A nanobody on a STAS domain: which side chains matter?

Target, a STAS domain-containing protein from Stutzerimonas (possibly one domain of a longer protein): MSEVNKRTCVPLEGPLTIYTAADSKAALLPLIQPELELEFDLTLVDEVDCAGLQLLILAGREAKRLGGQLILTHHSPAVIAALELSGLGSVLGNPSANGQLAGEAS
Starting binder, a 113-residue nanobody: QVQLQESGGGLVQAGGSLRLSCAASGNTSSIYALGWYRQAPGKEREFVAAITRNGFKIYADSVKGRFTISRDNAKNTVYLQMNSLKPEDTAVYYCASTDGKYWGQGTQVTVSS

In silico complex, binder last:
């Protein structure tokens, strides 16, 4: 049956770094489904580097390719710092103020 | 070749708790993440939770705050602590690698109201 108002929130916990990226990719990418609005809750993502950000970009592009969307919420201090260092805030969402727009790329 | 063996299922009243175990054996070095999936009669299989070798964890929103996934790497065992169980949690629970290559046989969890 078709689903209506399909949105899935997935709390994430732990590091997203070059050392964990292959494992994290293997756990995260299968969650992306056709026409799914998928939210990654980043509250407990306590370490992030460029490889981790690239994984999030990959996930977002895959969601869009399948007709859905990836939304990033509750950016932790580690994620905010990585976005500032990389300049990727506009691509992954800019959490510069409380309650900022979720991280749709557009 | 990898074998996944679930245990810990059973019958429990709503509000109760169960702890599932998934023991992995064989050539487990190729498994990046193990997860729990469940399937109720007449429904599609759905993701419940997953954990990577280094402890990165992912949950379905429907179990957030009620279920906790953990692992003991020395024993190649993943655990799912299920608290505050509801009748809608009734299903066969499968341990699987997140790439879908390896699946356990499943363990029945039944939550009575």
């Amino acid at each position: 049956m078709s689903e209506v108002n399909k949105r899935t929130c997935v709390p994430l916990e732990g590091p997203l770094t070059i050392y964990t990226a292959a494992d994290s990719k293997a756990a995260l990418l299968p969650l992306i489904q056709p026409e799914l609005e998928l939210e990654f809750d980043l509250t407990l993502v306590d370490e992030v580097d460029c490889a981790g950000l690239q994984l999030l970009i990959l996930a977002g592009r895959e969601a869009k390719r399948l007709g859905g969307q990836l939304i990033l919420t509750h950016h932790s201090p580690a994620v905010i710092a990585a976005l500032e260092l990389s300049g990727l805030g506009s691509v992954l969402g800019n959490p510069s103020a409380n309650g900022q727009l979720a991280g749709e790329a557009s | 070749q990898v074998q996944l063996q679930e245990s810990g299922g059973g019958l429990v009243q709503a509000g109760g708790s169960l702890r599932l175990s998934c023991a992995a054996s064989g050539n487990t070095s190729s498994i990046y993440a193990l997860g729990w999936y469940r399937q109720a009669p007449g429904k599609e299989r759905e993701f419940v939770a997953a954990i990577t070798r280094n402890g990165f964890k992912i949950y379905a929103d429907s179990v957030k705050g009620r279920f906790t996934i953990s692992r003991d790497n020395a024993k190649n065992t993943v655990y799912l602590q299920m608290n505050s169980l509801k009748p809608e949690d009734t299903a066969v629970y499968y341990c699987a690698s997140t790439d879908g290559k390896y699946w356990g046989q499943g363990t029945q969890v039944t939550v009575s109201s």

The nanobody sits where a target strand (C9 to E13) and the loop after it (G14 to L16, with Y19 nearby) meet a helical stretch running from T20 to L31. Most of this surface is greasy or small: V10, L12, A26, A27, L28, L31. Two acidic residues stand out, E13 at the end of the strand and D23 on the helix.

The binder's second loop, CDR2, does most of the work. F56 and I58 cover the greasy patch, K57 pairs with E13, and R53 pairs with D23. CDR1 adds Y32 and A33 over the helix, and CDR3 adds T98. Both chains are numbered sequentially.

The structures and the binding outcomes below all come from computation; they are a model's reasonable guesses, and nobody has measured them. Each trial is compared with the reference, meaning the best design so far.

1. The first trial pairs Y32K in CDR1 with F56L in CDR2. In the starting design, Y32 rests on the target's D23 and A26, while F56 spans L12, E13, G14, L16, S24 and L28. What's the effect of Y32K plus F56L on binding to the target? Positive, as predicted, and the double variant becomes the reference. K32 still touches D23 and A26 and adds A22. L56 keeps G14, L16, S24 and L28 but loses L12 and E13. A positive charge near acidic D23 may help, though the trial can't say which substitution deserves the credit.

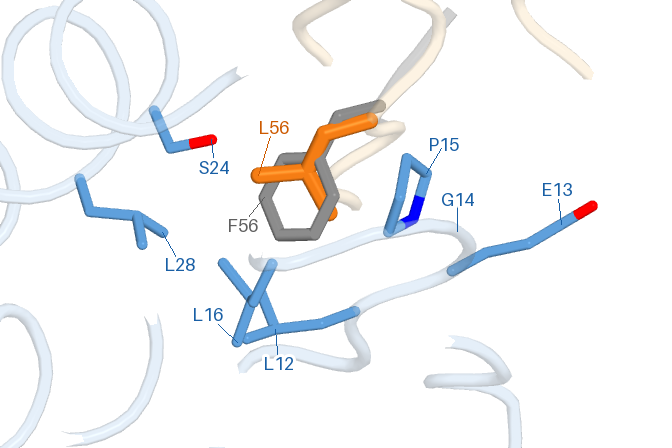
F56L in trial 1, with the old side chain in gray, the new one in orange and target residues L12, E13, G14, P15, L16, S24 and L28 in blue. Dashes in these pictures mark polar contacts in a single prediction; the description keeps to bonds found in a majority of the models.

2. Next is I58A, also in CDR2. In the reference, I58 lies against the target's L12, A27 and L28, a greasy side chain on a greasy patch. For the I58A variant, which way does binding to the target move? Upward: binding is predicted to improve, and A58 is carried forward. Yet the contacts shrink. A58 only grazes V10, P11, L12 and L28, and neighboring L56 lets go of L16. Nothing in these contacts explains the gain; perhaps a smaller side chain simply suits this spot better.

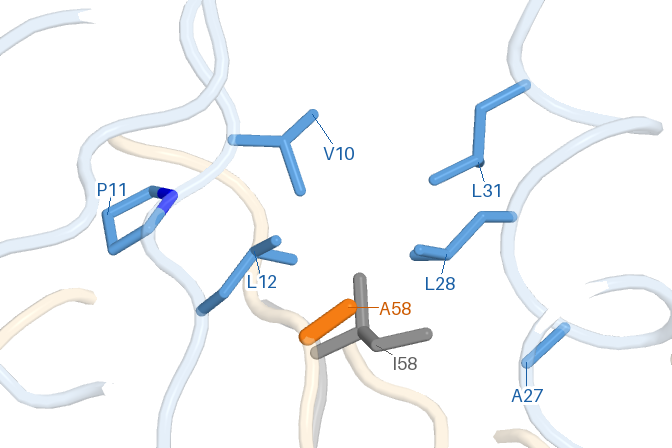
I58A in trial 2, shown with target residues V10, P11, L12, A27, L28 and L31.

3. T98N moves to CDR3. T98 uses its side chain to hydrogen-bond to the backbone of the target's A26, and it also touches A27. Is the T98N variant's predicted binding stronger or weaker? Weaker, and by a wide margin, so the reference stands. The model can't settle on a placement for this variant, which leaves no new contacts to read. Asparagine is polar too, but it is bulkier than threonine and lacks its methyl group, which may suit the small alanines here poorly.

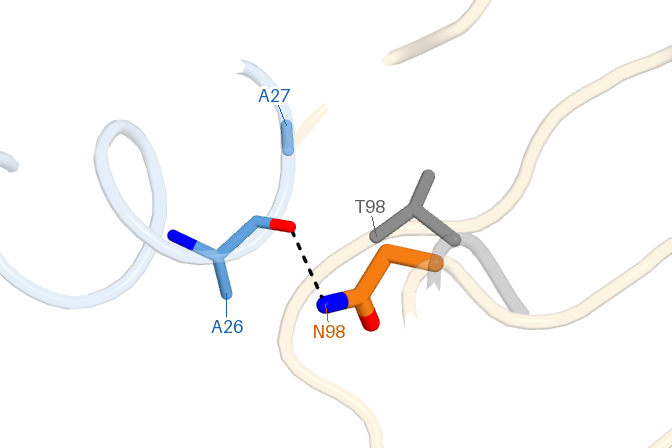
T98N in trial 3, shown with target residues A26 and A27.

4. This trial combines Y59R in CDR2 with T98L in CDR3. Y59 holds the target's P11 through a backbone-to-backbone hydrogen bond, and T98 has its A26 and A27 contacts. As a best estimate, does Y59R plus T98L strengthen, weaken or preserve binding to the target? It weakens it, by this prediction, and severely; neither change is kept. Again no dependable pose emerges. Leucine can't make threonine's side-chain hydrogen bond, a likely part of the problem, but the arginine's share remains unknown.

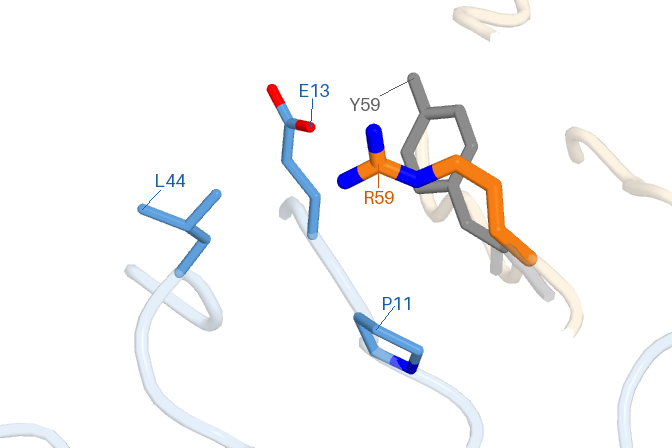
Y59R in trial 4, shown with target residues P11, E13 and L44.

5. K57N tests a residue with several ties to one partner. K57 shares a backbone-to-backbone hydrogen bond with the target's E13, lies against it, and forms a salt bridge with it. What's the effect of K57N on binding to the target? Negative, and the predicted loss is large, so K57 stays. N57 keeps the backbone hydrogen bond and adds one from its side chain to E13. What disappears is the positive charge, and with it the salt bridge, which probably accounts for much of the drop.

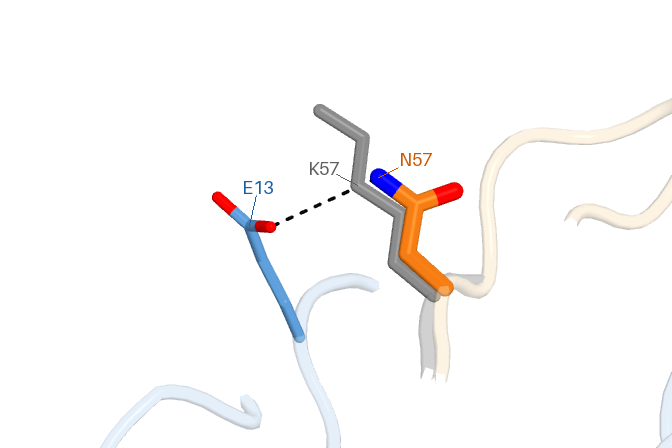
K57N in trial 5, shown with target residue E13.

6. Here A33N in CDR1 joins T52H in CDR2. A33 is a small residue resting on the target's A27, and T52 touches D23. In which direction does the A33N plus T52H variant shift binding to the target? Downward: binding is predicted to deteriorate badly, and the reference is unchanged. The model offers no trustworthy placement for either new residue. Both are larger than what they replace, so crowding against the helix is a fair guess, but the pair can't be pulled apart.

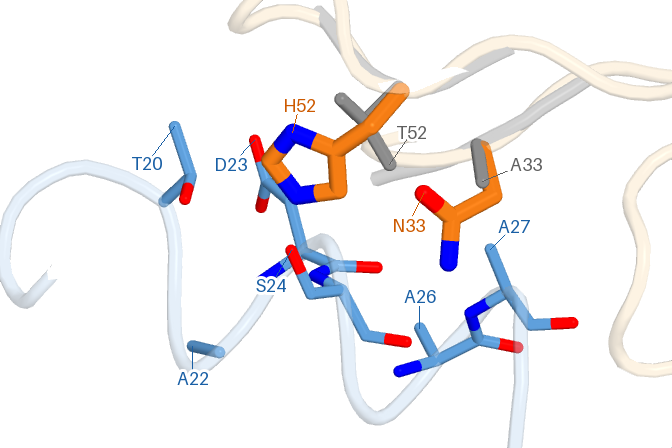
T52H and A33N from trial 6, laid onto the earlier design's pose, with target residues T20, A22, D23, S24, A26 and A27.

7. L56F puts phenylalanine back at position 56, alongside D99E in CDR3. In the reference, L56 touches only S24 and L28 of the target, and D99 has no lasting contact. Which word fits this variant's predicted binding, stronger or weaker? Stronger, and both substitutions enter the reference. F56 now reaches L12, E13, G14, P15, L16, S24 and L28, while E99 touches A26. Two contacts are lost: K32 with A22, and the salt bridge between framework K64 and D41. The larger aromatic ring probably covers the greasy patch more fully, though D99E may contribute too.

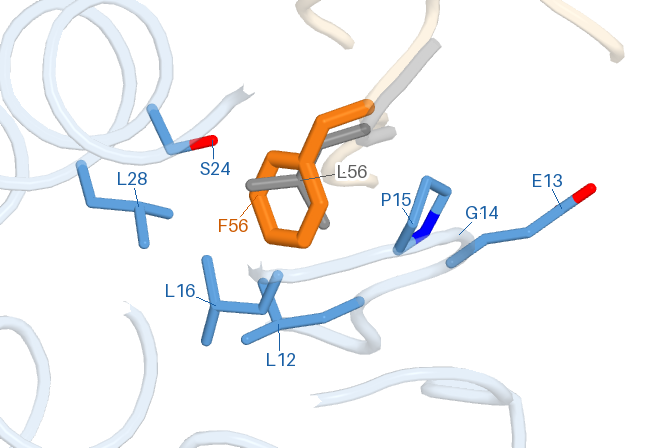
L56F in trial 7, shown with target residues L12, E13, G14, P15, L16, S24 and L28.

8. Y59S returns to position 59, this time alone. In the reference, Y59 still holds P11 of the target by a backbone-to-backbone hydrogen bond. Would you estimate that Y59S strengthens, weakens or preserves binding to the target? It preserves it, by this prediction, and with no gain to bank, the reference keeps Y59. S59 makes the same backbone hydrogen bond, and K64 regains its salt bridge with D41. Since the contact comes from the backbone, the side chain probably matters little.

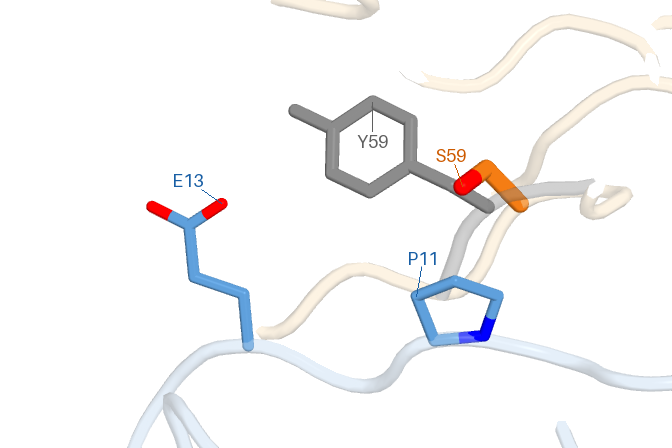
Y59S in trial 8, shown with target residues P11 and E13.

9. T52I changes a CDR2 residue that touches the target's D23. What's the effect of T52I on binding to the target? Negative, with a large predicted loss, so T52 remains. The model finds no pose it trusts. Isoleucine is greasy and bulkier than threonine, and it has no hydroxyl group, which probably makes it a poor neighbor for a charged aspartate.

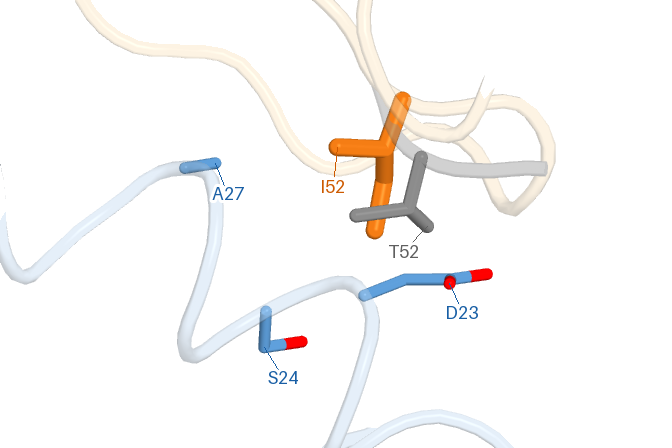
T52I in trial 9, shown with target residues D23, S24 and A27.

10. The same T52I now comes with Y59S. As before, T52 touches D23, and Y59 has its backbone hydrogen bond with P11. For the T52I plus Y59S variant, which direction does binding to the target take? Downward: a severe deterioration is predicted, and neither change is adopted. This time there are contacts to read. I52 touches T20 and D23, and S59 keeps its backbone bond. But R53 loses its salt bridge with D23, K57 loses its own with E13, and F56 loses P15. With Y59S neutral alone, isoleucine is the likelier culprit.

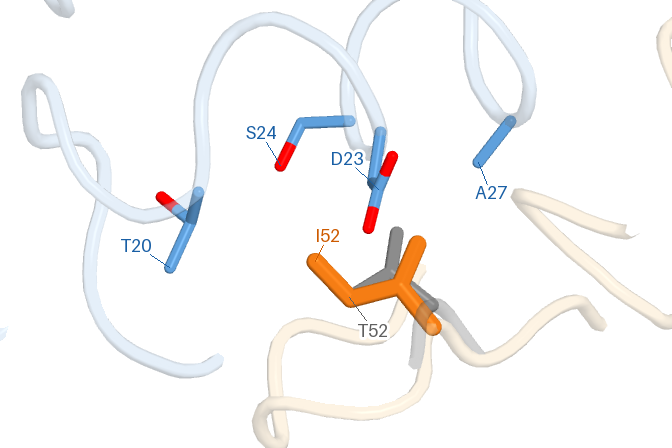
T52I in trial 10, shown with target residues T20, D23, S24 and A27.

11. F56L reappears, now with T98I. In the reference, F56 covers the target's L12, E13, G14, P15, L16, S24 and L28, and T98 has its hydrogen bond to A26's backbone and its contact with A27. Is this variant predicted to bind more strongly or more weakly? Much more weakly, and the reference holds. No reliable pose comes back. Leucine covers less surface than phenylalanine, and isoleucine can't replace threonine's side-chain hydrogen bond; either could be to blame.

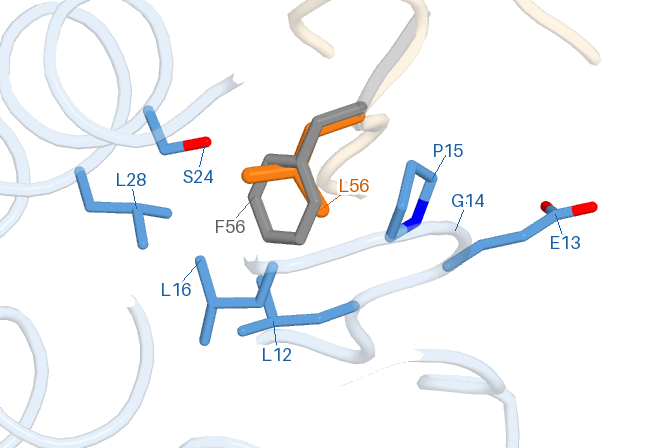
F56L in trial 11, shown with target residues L12, E13, G14, P15, L16, S24 and L28.

12. G55L in CDR2 is paired with T98S, the gentlest change yet at position 98. G55 makes only slight contact with the target's E13, and T98 has its usual A26 and A27 contacts. What is the best estimate: does G55L plus T98S strengthen, weaken or preserve binding to the target? It weakens it, by this prediction, so the reference is kept. S98 retains the hydrogen bond to A26's backbone but gives up A27, while L55 gains nothing over glycine and F56 loses P15. The missing methyl group may matter, but G55L could share the blame.

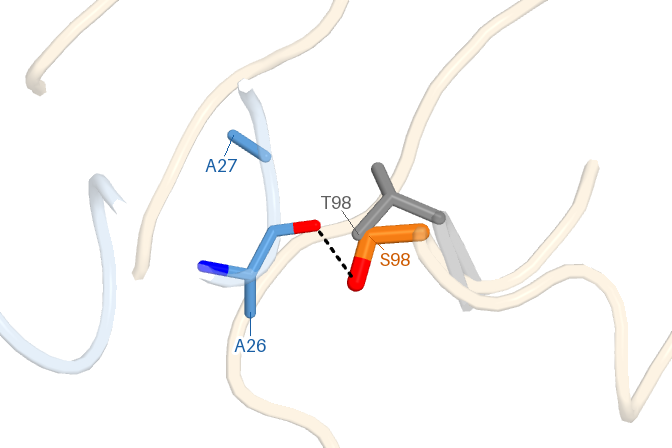
T98S in trial 12, shown with target residues A26 and A27.

13. Y59F is tried with T98L. Y59 contributes its backbone hydrogen bond with the target's P11; T98 contributes its hydrogen bond to A26 and its contact with A27. What's the effect of Y59F plus T98L on binding to the target? Negative, by prediction, and neither is carried forward. F59 keeps the backbone bond, and K64 regains its salt bridge with D41. L98 still touches A27 but has no hydrogen bond to A26, the most visible loss and a plausible cause.

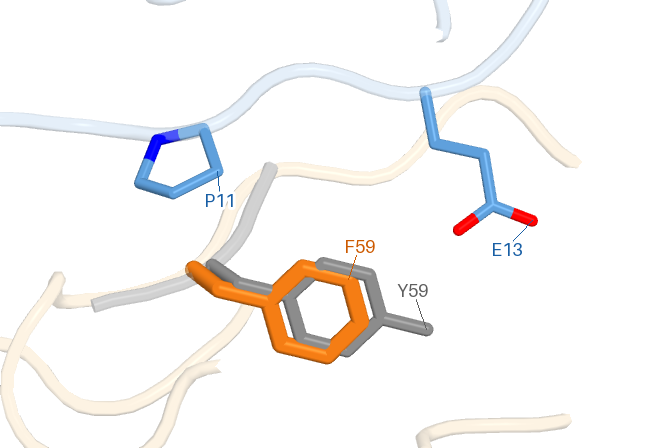
Y59F in trial 13, shown with target residues P11 and E13.

14. R53Y and F56V alter two CDR2 residues together. R53 forms a salt bridge with the target's D23, and F56 covers the greasy patch from L12 to L28. Which way does the R53Y plus F56V variant move binding to the target? Downward: binding is predicted to fall sharply, and the reference stays put. The pose is too uncertain to interpret. Tyrosine lacks arginine's positive charge and valine is much smaller than phenylalanine, so both changes look costly, in unknown proportion.

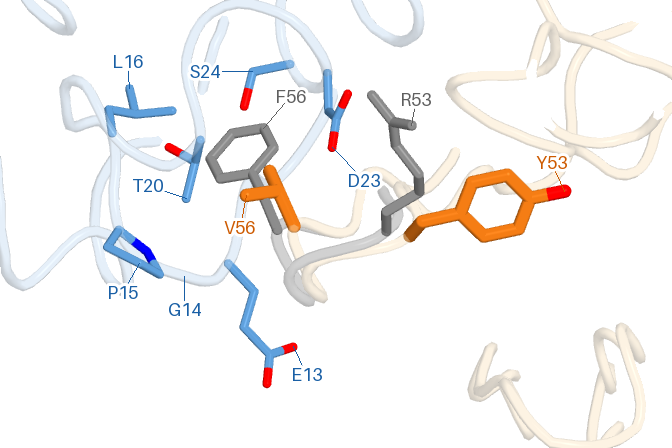
F56V and R53Y in trial 14, shown with target residues E13, G14, P15, L16, T20, D23 and S24.

15. S29F places a large aromatic residue in CDR1, where S29 has no steady contact with the target. Is the S29F variant's predicted binding stronger or weaker? Neither; about equal, so the reference goes on unchanged. F29 finds no steady contact either, which fits the lack of effect.

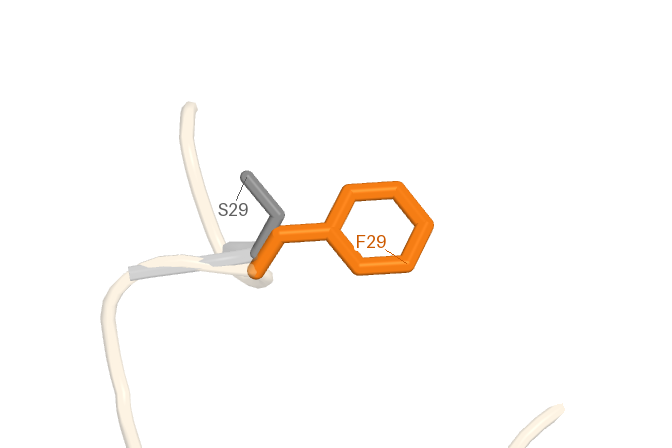
S29F in trial 15, where no target residue is close enough to be drawn.

16. The last trial joins G55S to T98I. G55 still only brushes the target's E13, and T98 has its A26 and A27 contacts. Do G55S and T98I together strengthen, weaken or preserve binding to the target, as a best estimate? They weaken it, by this prediction, and heavily. S55 behaves much like glycine. I98 touches A27 and P30 but lacks the hydrogen bond to A26, so extra greasy contact apparently doesn't make up for that loss.

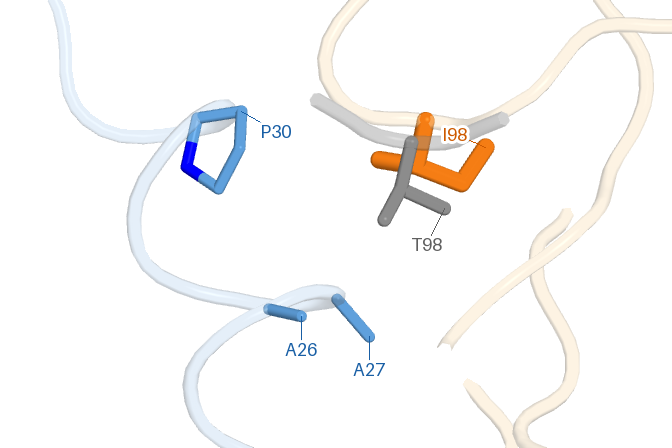
T98I in trial 16, shown with target residues A26, A27 and P30.

The overall best is therefore the design from trial 7, which differs from the start by Y32K, I58A and D99E. Its predicted binding is far better than the starting design's.

Final binder: QVQLQESGGGLVQAGGSLRLSCAASGNTSSIKALGWYRQAPGKEREFVAAITRNGFKAYADSVKGRFTISRDNAKNTVYLQMNSLKPEDTAVYYCASTEGKYWGQGTQVTVSS

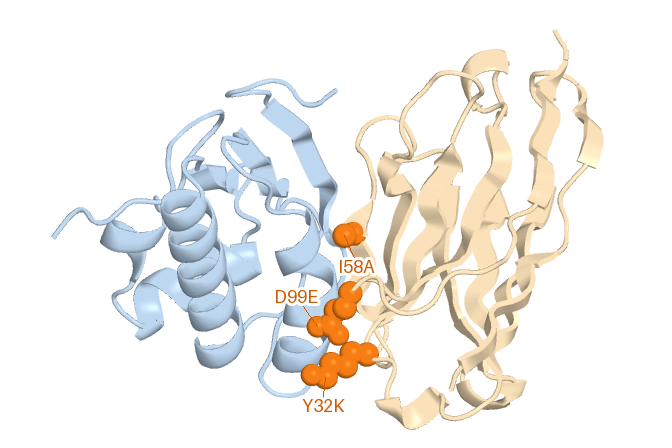
The whole final complex, with the target in pale blue, the binder in pale orange and the side chains that differ from the start as orange spheres.

What does this target want from a binder? The predictions favor a CDR2 that matches charge with charge and grease with grease. Position 57 should be lysine, facing E13: asparagine keeps hydrogen bonds there, but not the charge, and fares far worse. Position 53 probably wants arginine's positive charge opposite D23, though it was changed only together with F56.

Position 56 favors a large aromatic side chain over the patch from L12 to L28. That lesson carries some doubt, because every change there came with another, and leucine was part of one improved pair. Position 58 favors small alanine over isoleucine, for reasons the contacts don't reveal.

Next to the helix, threonine looks best at 52 and 98. Isoleucine at 52 is predicted to be very costly even alone. At 98, asparagine alone is very costly, and serine, leucine and isoleucine all appear in weakened pairs. Threonine offers both a hydrogen bond to A26 and a small greasy contact with A27, and no replacement is seen to keep both. Alanine at 33 is best left small, on the thinner evidence of one paired trial. Lysine at 32 and glutamate at 99 belong to improved pairs, so their own value is unproven.

Positions 29 and 59 look forgiving: S29F and Y59S change little, and 59 seems to act through its backbone. The salt bridge from K64 to D41 comes and goes without tracking the outcome. What to avoid, then, is losing the charge facing E13, placing bulky or greasy residues beside D23, and trading T98's hydrogen bond for more grease.